# Reading a nanobody interface one design at a time

Target, conjugal transfer protein from the Bacillus cereus group (possibly one domain of it): MSLEQAQEFINSYLAAGIATFNNRDIKYVKTFIEPNSAELKNISDYLVTLEKKGIKEDLIGADVLNVSKVSENVYNINVFSKYNISFNNGETKRFQSYNVVYQVVQKNNSILLRKNVKEDLVEKRDL
Starting binder, a nanobody: DVQLVESGGGVVQPGGSLRLSCVASGYAVEDLVMGWYRQAPGKEREKVAHILKFGITVYADSAKGRFTISRDESKNTVYLQMNSLRPEDTAAYYCRAYNLNTFKPYWGQGTLVTVSS

Folding the sequences together gives this model.
């Protein structure tokens, strides 16, 4: 898996995730994720929290920093990503950035997210 | 194999509007990452907007609020509606299709947009 291939997957995956979060509908991201994974359940549970707190997210950008092979057909993708997040239906706004390591499985020229290996908050500041 | 044909470019005055069209063949546009890029004279090609499965849209900052990407699946066509055009929007505009399953990009020939008084 090349950096370019990983970047295209990450761009599409994160955009679908934002659509999932902002519309409270897992359909947008579901096809990017391994079936019957714990990550699908984690996202579904999170949608309840997002609705209760009136949270919306805007992806500013995401850069794939590196790709490492874990095993046959399994890769870790290290990503730096930046978001604007609003709370209480827009009353409060915040910038946040993260380093996240995504584990993906490549099968039959398809890439599916398996899990988030690591998620580190890099910066948080009120807007 | 995906073929892309752009149209709708032209010369307009500042504040004007244009709609670019990209007709695809060889693959359904709803199953590809479809997008518009532009290249101004002396500059690198840059993303403008793209549209994913389920109608998910992403815009560059320079396009937000002025440009709208859309898709007509019955015509296998993607559009870029450009409003409130400015001289800095002058560029060759390219349709791009990307297949996430094969990792193959496809490019159209480009259509020229000139914004001048």
């Amino acid at each position: 898996m090349s950096l370019e291939q990983a970047q295209e997957f990450i761009n599409s995956y994160l955009a679908a995730g934002i659509a999932t979060f902002n519309n409270r509908d897992i359909k947008y991201v579901k096809t990017f994720i391994e079936p019957n994974s714990a990550e699908l359940k984690n996202i579904s549970d999170y949608l309840v929290t997002l609705e209760k707190k009136g949270i919306k997210e805007d992806l500013i950008g995401a850069d794939v920093l590196n790709v490492s092979k874990v095993s046959e057909n399994v890769y870790n993708i290290n990503v730096f990503s930046k978001y604007n997040i609003s709370f209480n239906n827009g009353e409060t706004k915040r910038f946040q950035s993260y380093n996240v390591v995504y584990q993906v499985v490549q099968k039959n020229n398809s890439i599916l997210l398996r899990k988030n290996v690591k998620e580190d908050l890099v910066e948080k500041r009120d807007l | 194999d995906v073929q892309l044909v752009e149209s709708g470019g032209g010369v307009v005055q500042p504040g004007g509007s244009l709609r670019l069209s990209c007709v695809a063949s060889g693959y359904a546009v709803e199953d590809l990452v479809m997008g518009w890029y532009r290249q101004a004279p002396g500059k690198e090609r840059e993303k403008v907007a793209h549209i994913l499965k389920f109608g998910i849209t992403v815009y560059a900052d320079s396009a937000k609020g002025r440009f709208t990407i859309s898709r007509d699946e019955s015509k296998n066509t993607v559009y870029l509606q450009m409003n409130s055009l400015r001289p800095e929007d002058t560029a060759a505009y390219y349709c791009r299709a990307y297949n996430l399953n094969t990792f193959k990009p496809y490019w159209g020939q480009g259509t020229l947009v000139t914004v001048s008084s």

Numbering runs sequentially along each chain, not by an antibody scheme. Every structure and every outcome here is computed; nothing has been measured.

The nanobody sits against a helical face of the target. In CDR2, binder L52 packs on target S12, F54 on target Y28, and I56 on target A15, A16, A19 and Y28. These small alanines leave room for greasy side chains. In CDR3, binder R96 forms a salt bridge with target E8, which Y98 and L100 also pack against. Binder N101 hydrogen-bonds to target S110, and F103 packs on target Q5 and I111.

Each design below makes two edits to the template, the best design so far. The starting binder is the first template.

## 1. V33E and Y98N

V33, in CDR1, makes only slight contact with target S12. Y98, in CDR3, lays its aromatic ring against target E8. The edits put an acid at 33 and a small polar amide at 98.

The pair is predicted to destabilize the complex severely, so the template stays. The model finds no binding pose it can trust, leaving no new contacts to read. One likely factor is that N98 is smaller than tyrosine and has no ring to cover E8.

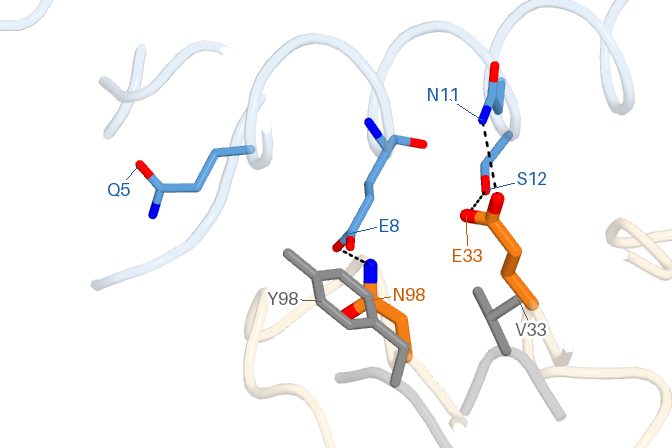
V33E and Y98N near target Q5, E8, N11 and S12, with the old side chains gray, the new ones orange and the target's residues blue. Only one of the repeated predictions is pictured each time, with dashes for its possible hydrogen bonds; some don't hold up in repeat predictions, and the text doesn't count them.

## 2. L52V and V58G

Both edits fall in CDR2. L52 packs on target S12, while V58 just grazes target A15. Valine is shorter than leucine, and glycine has no side chain at all.

Predicted binding is far weaker, and the template is unchanged. Again no reliable pose emerges. Both edits remove hydrophobic bulk, which probably leaves this edge of CDR2 underfilled.

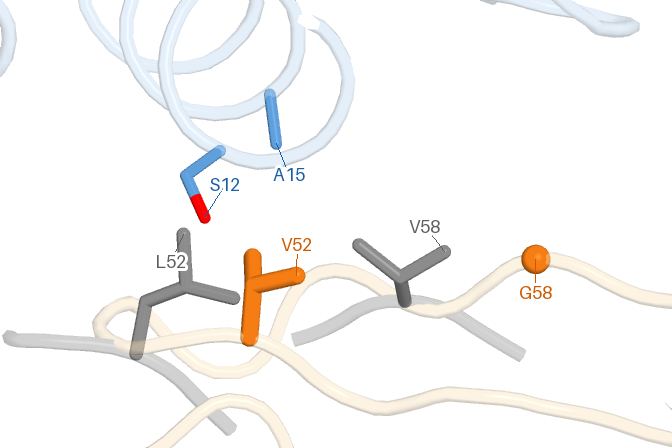
L52V and V58G beside target S12 and A15.

## 3. I56L and L100P

I56 is the CDR2 residue packed on target A15, A16, A19 and Y28. L100 packs on target E8 from CDR3. I56L keeps the size and greasiness of the side chain but moves its branch; L100P brings in a rigid residue.

This design comes out far behind in the prediction, and the template stands. The modelled pose is not dependable. Proline may restrict the CDR3 loop, though the pairing cannot show which edit matters more.

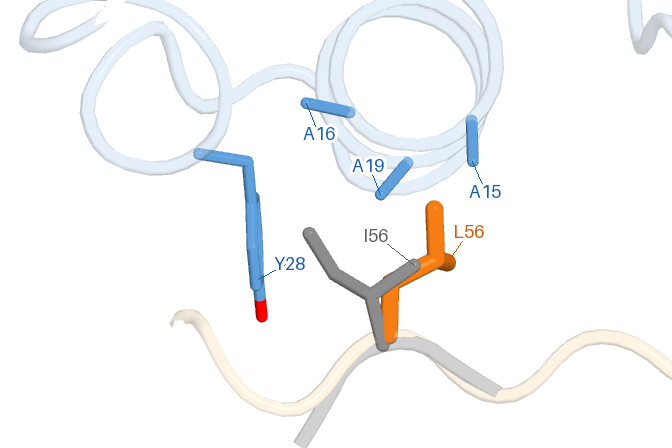
I56L, laid onto the template's pose, with target A15, A16, A19 and Y28.

## 4. I56V and F103Q

I56V trims the same CDR2 side chain slightly. F103Q replaces an aromatic ring, packed on target Q5 and I111, with a polar amide.

The complex is predicted to be more stable, and this design becomes the template. V56 still packs on target A15, A19 and Y28, giving up only A16. Q103 keeps Q5 and I111, adds packing on N109, and hydrogen-bonds to that residue's backbone. Elsewhere, binder F54 gains target K27, and L100 trades E8 for F32. The new hydrogen bond, which phenylalanine's side chain could not make, is a plausible contributor.

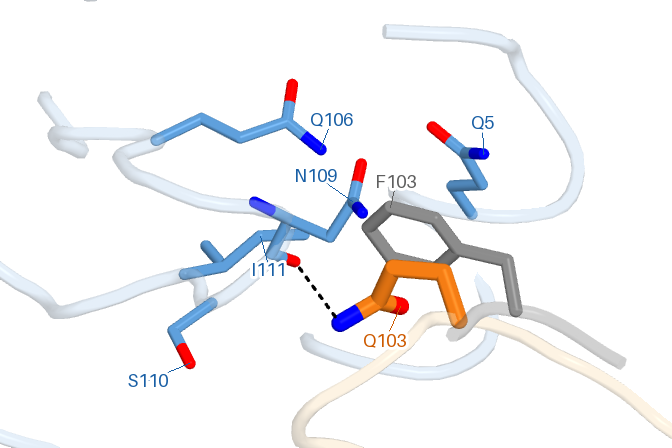
F103Q with target Q5, Q106, N109, S110 and I111.

## 5. V58F and L100N

V58 still only brushes target A15. L100 now packs on target S12 and F32. The edits place a large ring at 58 and a polar amide at 100.

Predicted binding drops sharply, so the template is kept. No confident arrangement of the two chains comes back. Asparagine is a poorer hydrophobic partner for F32 than leucine, and the bulk of F58 may add to the trouble.

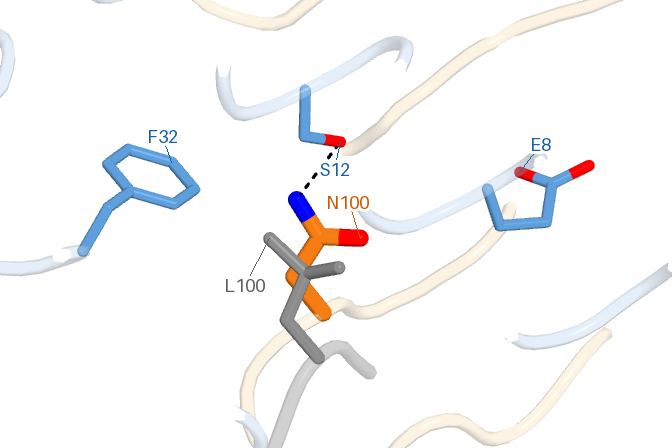
L100N with target E8, S12 and F32.

## 6. F54Y and P105A

F54 packs on target K27 and Y28 from CDR2. P105, in CDR3, has no steady contact with the target. F54Y adds a hydroxyl to the ring, and P105A swaps proline for a small, more flexible residue.

This design comes out ahead in the prediction and is the new template. Y54 packs on the same two target residues, and A105 still has no steady contact. The listed contacts therefore do not explain the gain, nor do they say which edit supplies it.

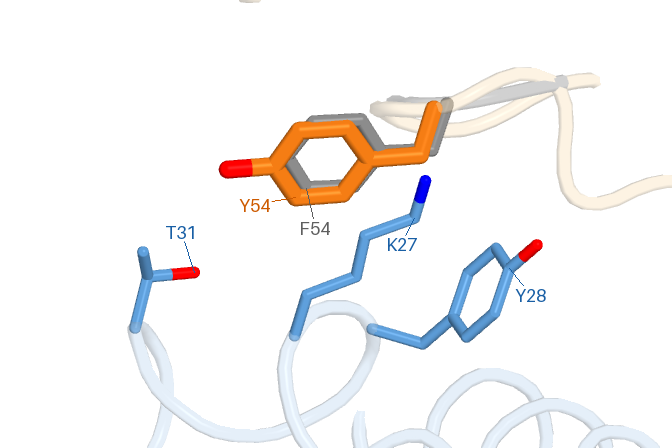
F54Y with target K27, Y28 and T31.

## 7. Y54G and Q103L

Y54 packs on target K27 and Y28. Q103 packs on target Q5, N109 and I111 and hydrogen-bonds to the backbone of N109. Glycine strips away the ring; leucine is close to glutamine in size but nonpolar.

The edits are predicted to destabilize the complex badly, and the template remains. The model no longer settles on a credible pose. The likely cost is a lost aromatic surface at 54, a lost side-chain hydrogen bond at 103, or both.

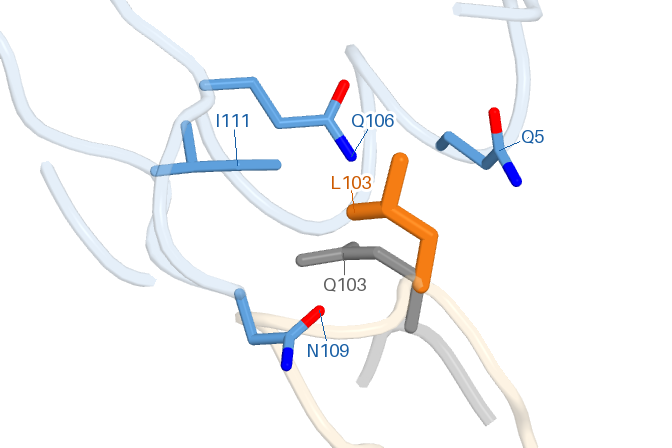
Q103L with target Q5, Q106, N109 and I111.

## 8. L52I and V58T

L52 packs on target S12, and V58 lightly touches target A15. Isoleucine matches leucine in size but branches nearer the backbone. Threonine is close to valine in shape and adds a hydroxyl.

Predicted binding is stronger, and both edits carry forward in the new template. I52 and T58 keep the contacts of the residues they replace. The changes lie in CDR3: L100 packs on target E8 again as well as F32, N101 regains its hydrogen bond to S110, and Q103 lets go of I111. A better-settled CDR3 may account for the gain, but neither edit can be credited alone.

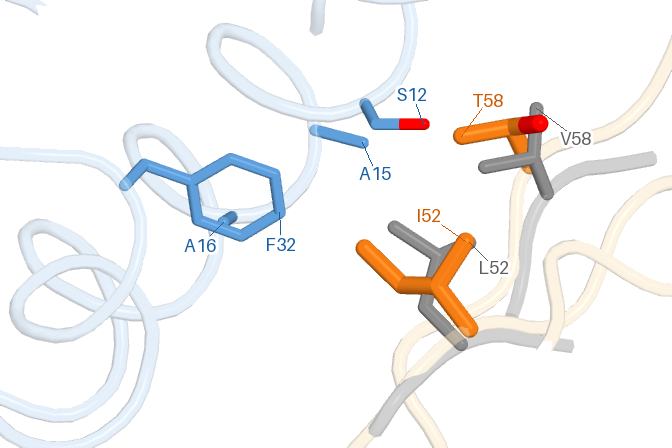
L52I and V58T with target S12, A15, A16 and F32.

## 9. T58I and R96Q

T58 lightly touches target A15, and R96 holds the salt bridge with target E8. The edits make 58 greasier and remove the positive charge at 96.

This design falls far behind in the prediction; the template does not change. I58 does pack on A15, but Q96 has no steady contact. Binder K47 picks up a salt bridge with E8, while L100 loses E8 and N101 loses S110. Neutral glutamine cannot replace arginine's charge pairing, and K47 apparently does not make up for it.

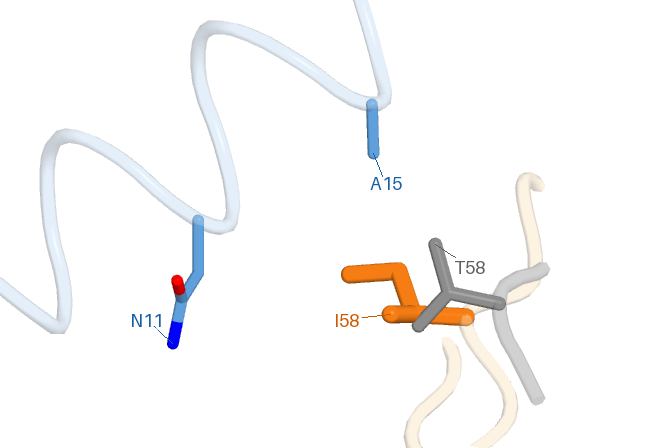
T58I with target N11 and A15.

## 10. T58I and Q103D

T58I appears again, now with Q103D. Q103 packs on target Q5 and hydrogen-bonds to the backbone of target N109; aspartate is shorter and negatively charged.

Predicted binding is weaker, and the template holds. I58 packs on A15. D103 still packs on Q5 and hydrogen-bonds to target S2, but loses N109 and lies close to E4, another negative charge. Y54 gains T31, and L100 gains F9 and a backbone hydrogen bond to Q5 but loses F32. N101 loses S110. Repulsion between D103 and E4 is a reasonable suspect.

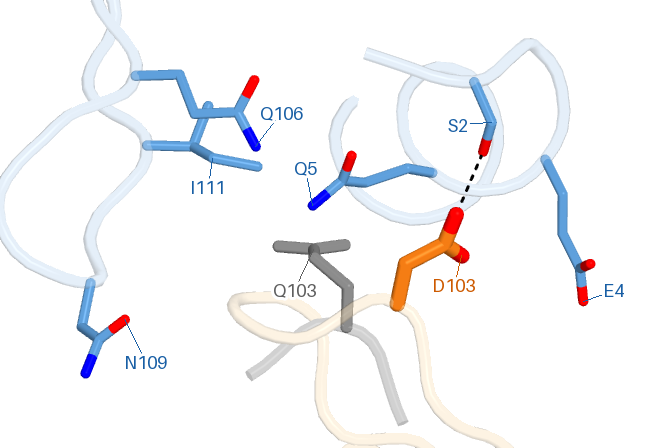
Q103D with target S2, E4, Q5, Q106, N109 and I111.

## 11. T58A and T102K

T58 grazes target A15, and T102, in CDR3, grazes target N109. Alanine shortens the first side chain; lysine makes the second long and positively charged.

The complex is predicted to be less stable, so the template stays. A58 loses its steady contact, and K102 touches N109 as lightly as threonine did. These small differences explain little of the result.

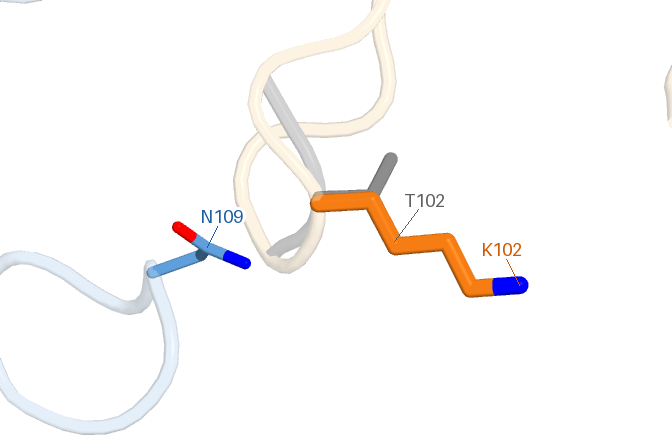
T102K with target N109.

## 12. Y98R and L100E

Y98 packs on target E8, and L100 packs on target E8 and F32. The edits exchange a ring for a positive charge and a greasy side chain for a negative one.

The prediction is much weaker binding, and the template is retained. No trustworthy pose is found. E100 would bring a negative charge to where L100 meets the equally negative E8, a likely penalty that R98 does not visibly offset.

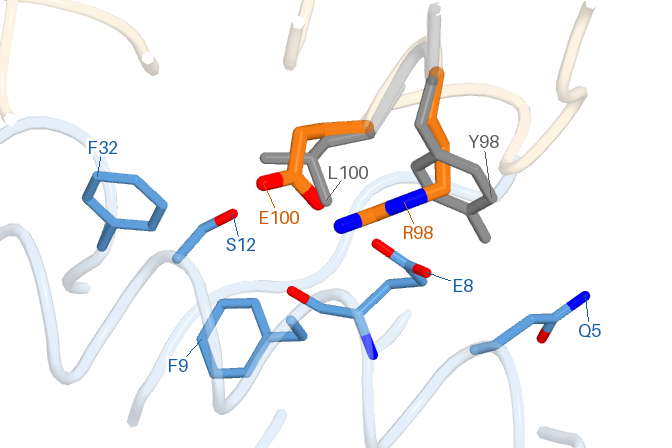
Y98R and L100E, laid onto the template's pose, with target Q5, E8, F9, S12 and F32.

## 13. L100W and N101A

L100 packs on target E8 and F32, and N101 hydrogen-bonds to target S110. Tryptophan is greasy but much larger than leucine; alanine has no polar group in its side chain.

This pair comes out far behind the template, which stays in place. The pose is once more unreliable. A101 cannot replace the side-chain hydrogen bond, and W100 may simply be too big.

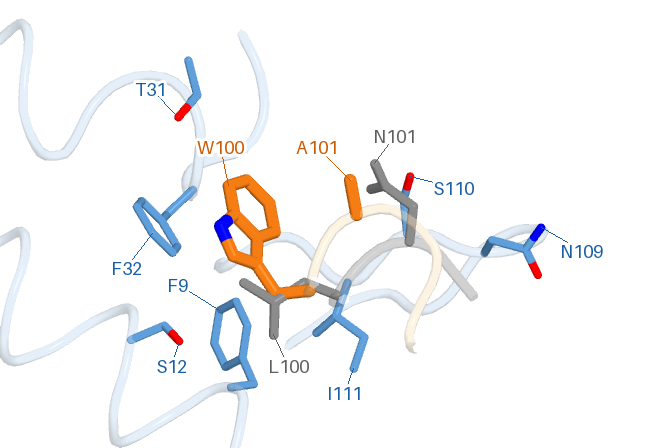
L100W and N101A with target F9, S12, T31, F32, N109, S110 and I111.

## 14. V56L and T58S

V56 packs on target A15, A19 and Y28, with T58 lightly touching A15. Leucine enlarges 56, and serine removes a methyl group from 58.

The edits are predicted to destabilize the complex strongly, and the template is unchanged. Without a confident pose, the contacts cannot say why. Leucine's different branching may fit the alanine surface poorly.

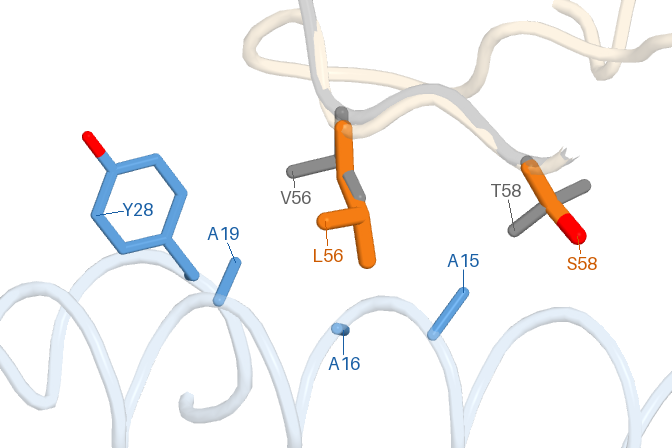
V56L and T58S, laid onto the template's pose, with target A15, A16, A19 and Y28.

## 15. V56I and T58V

The same two positions change, this time to isoleucine and valine, the residues the starting binder carries there.

Predicted binding is weaker, and the template survives. I56 regains target A16 alongside A15, A19 and Y28, V58 still only grazes A15, and R96 adds a salt bridge with target E4. L100, however, loses F32. That lost hydrophobic contact may outweigh the gains.

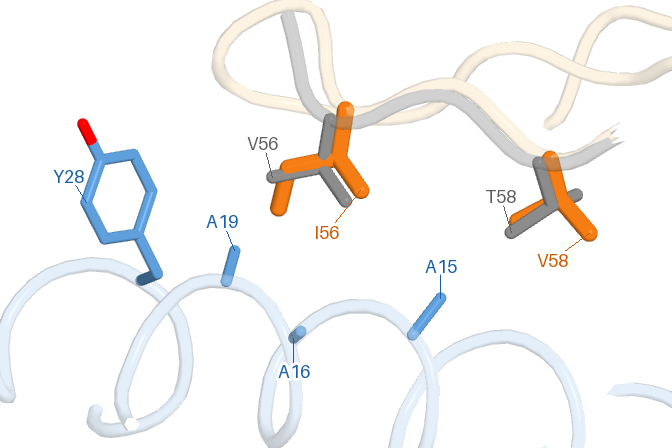
V56I and T58V with target A15, A16, A19 and Y28.

## 16. R96K and Y98L

R96 pairs with target E8, and Y98 packs on it. Lysine keeps the positive charge; leucine keeps some grease but loses the ring.

The design ranks far behind in the prediction, and the template is kept. K96 holds the salt bridge and L98 still packs on E8, yet the surroundings shift: I52 trades S12 for A16, L100 loses E8, and N101 loses S110. The direct contacts alone do not explain so large a drop; the lost aromatic ring may contribute.

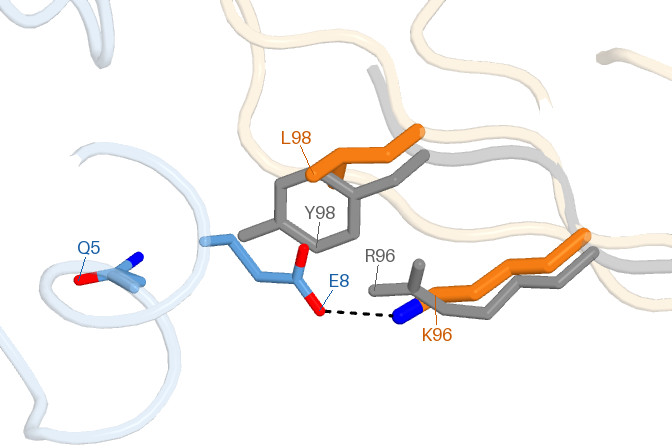
R96K and Y98L with target Q5 and E8.

## The best design

The best design is the template from design 8. It differs from the starting binder by L52I, F54Y, I56V, V58T, F103Q and P105A, and its predicted binding is far stronger.

Final binder: DVQLVESGGGVVQPGGSLRLSCVASGYAVEDLVMGWYRQAPGKEREKVAHIIKYGVTTYADSAKGRFTISRDESKNTVYLQMNSLRPEDTAAYYCRAYNLNTQKAYWGQGTLVTVSS

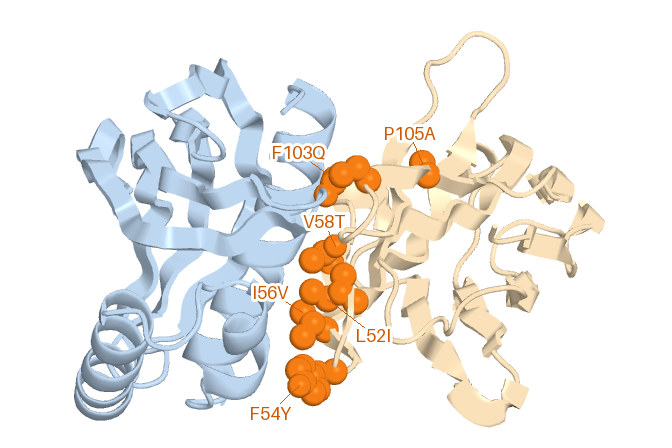
The whole final complex, with the target pale blue, the binder pale orange and the side chains that differ from the start as orange spheres.

## What this target wants from a binder

The predictions favor a compact, greasy CDR2 against the target's small helical residues. Position 52 does best with isoleucine on S12, while shorter valine appears only in a failed pairing. Position 56 favors valine over A15, A19 and Y28; isoleucine is tolerated less well, and leucine fails in both its pairings. Position 54 wants an aromatic ring on K27 and Y28, with tyrosine in the best design. Threonine suits 58, where neither larger nor smaller replacements help.

In CDR3, the predictions favor arginine at 96 and tyrosine at 98, both facing E8. Keeping a positive charge at 96 is not enough when the ring at 98 is also lost. Position 100 wants leucine, reaching E8 and F32: proline, asparagine, glutamate and tryptophan all accompany severe losses. Asparagine at 101 is worth keeping for S110. Position 103 favors glutamine, which is neutral and able to hydrogen-bond to N109's backbone.

Avoid added negative charge near E4 and E8, and avoid stripping side chains from the contact surface. Because every design pairs two edits, these single-position lessons remain tentative.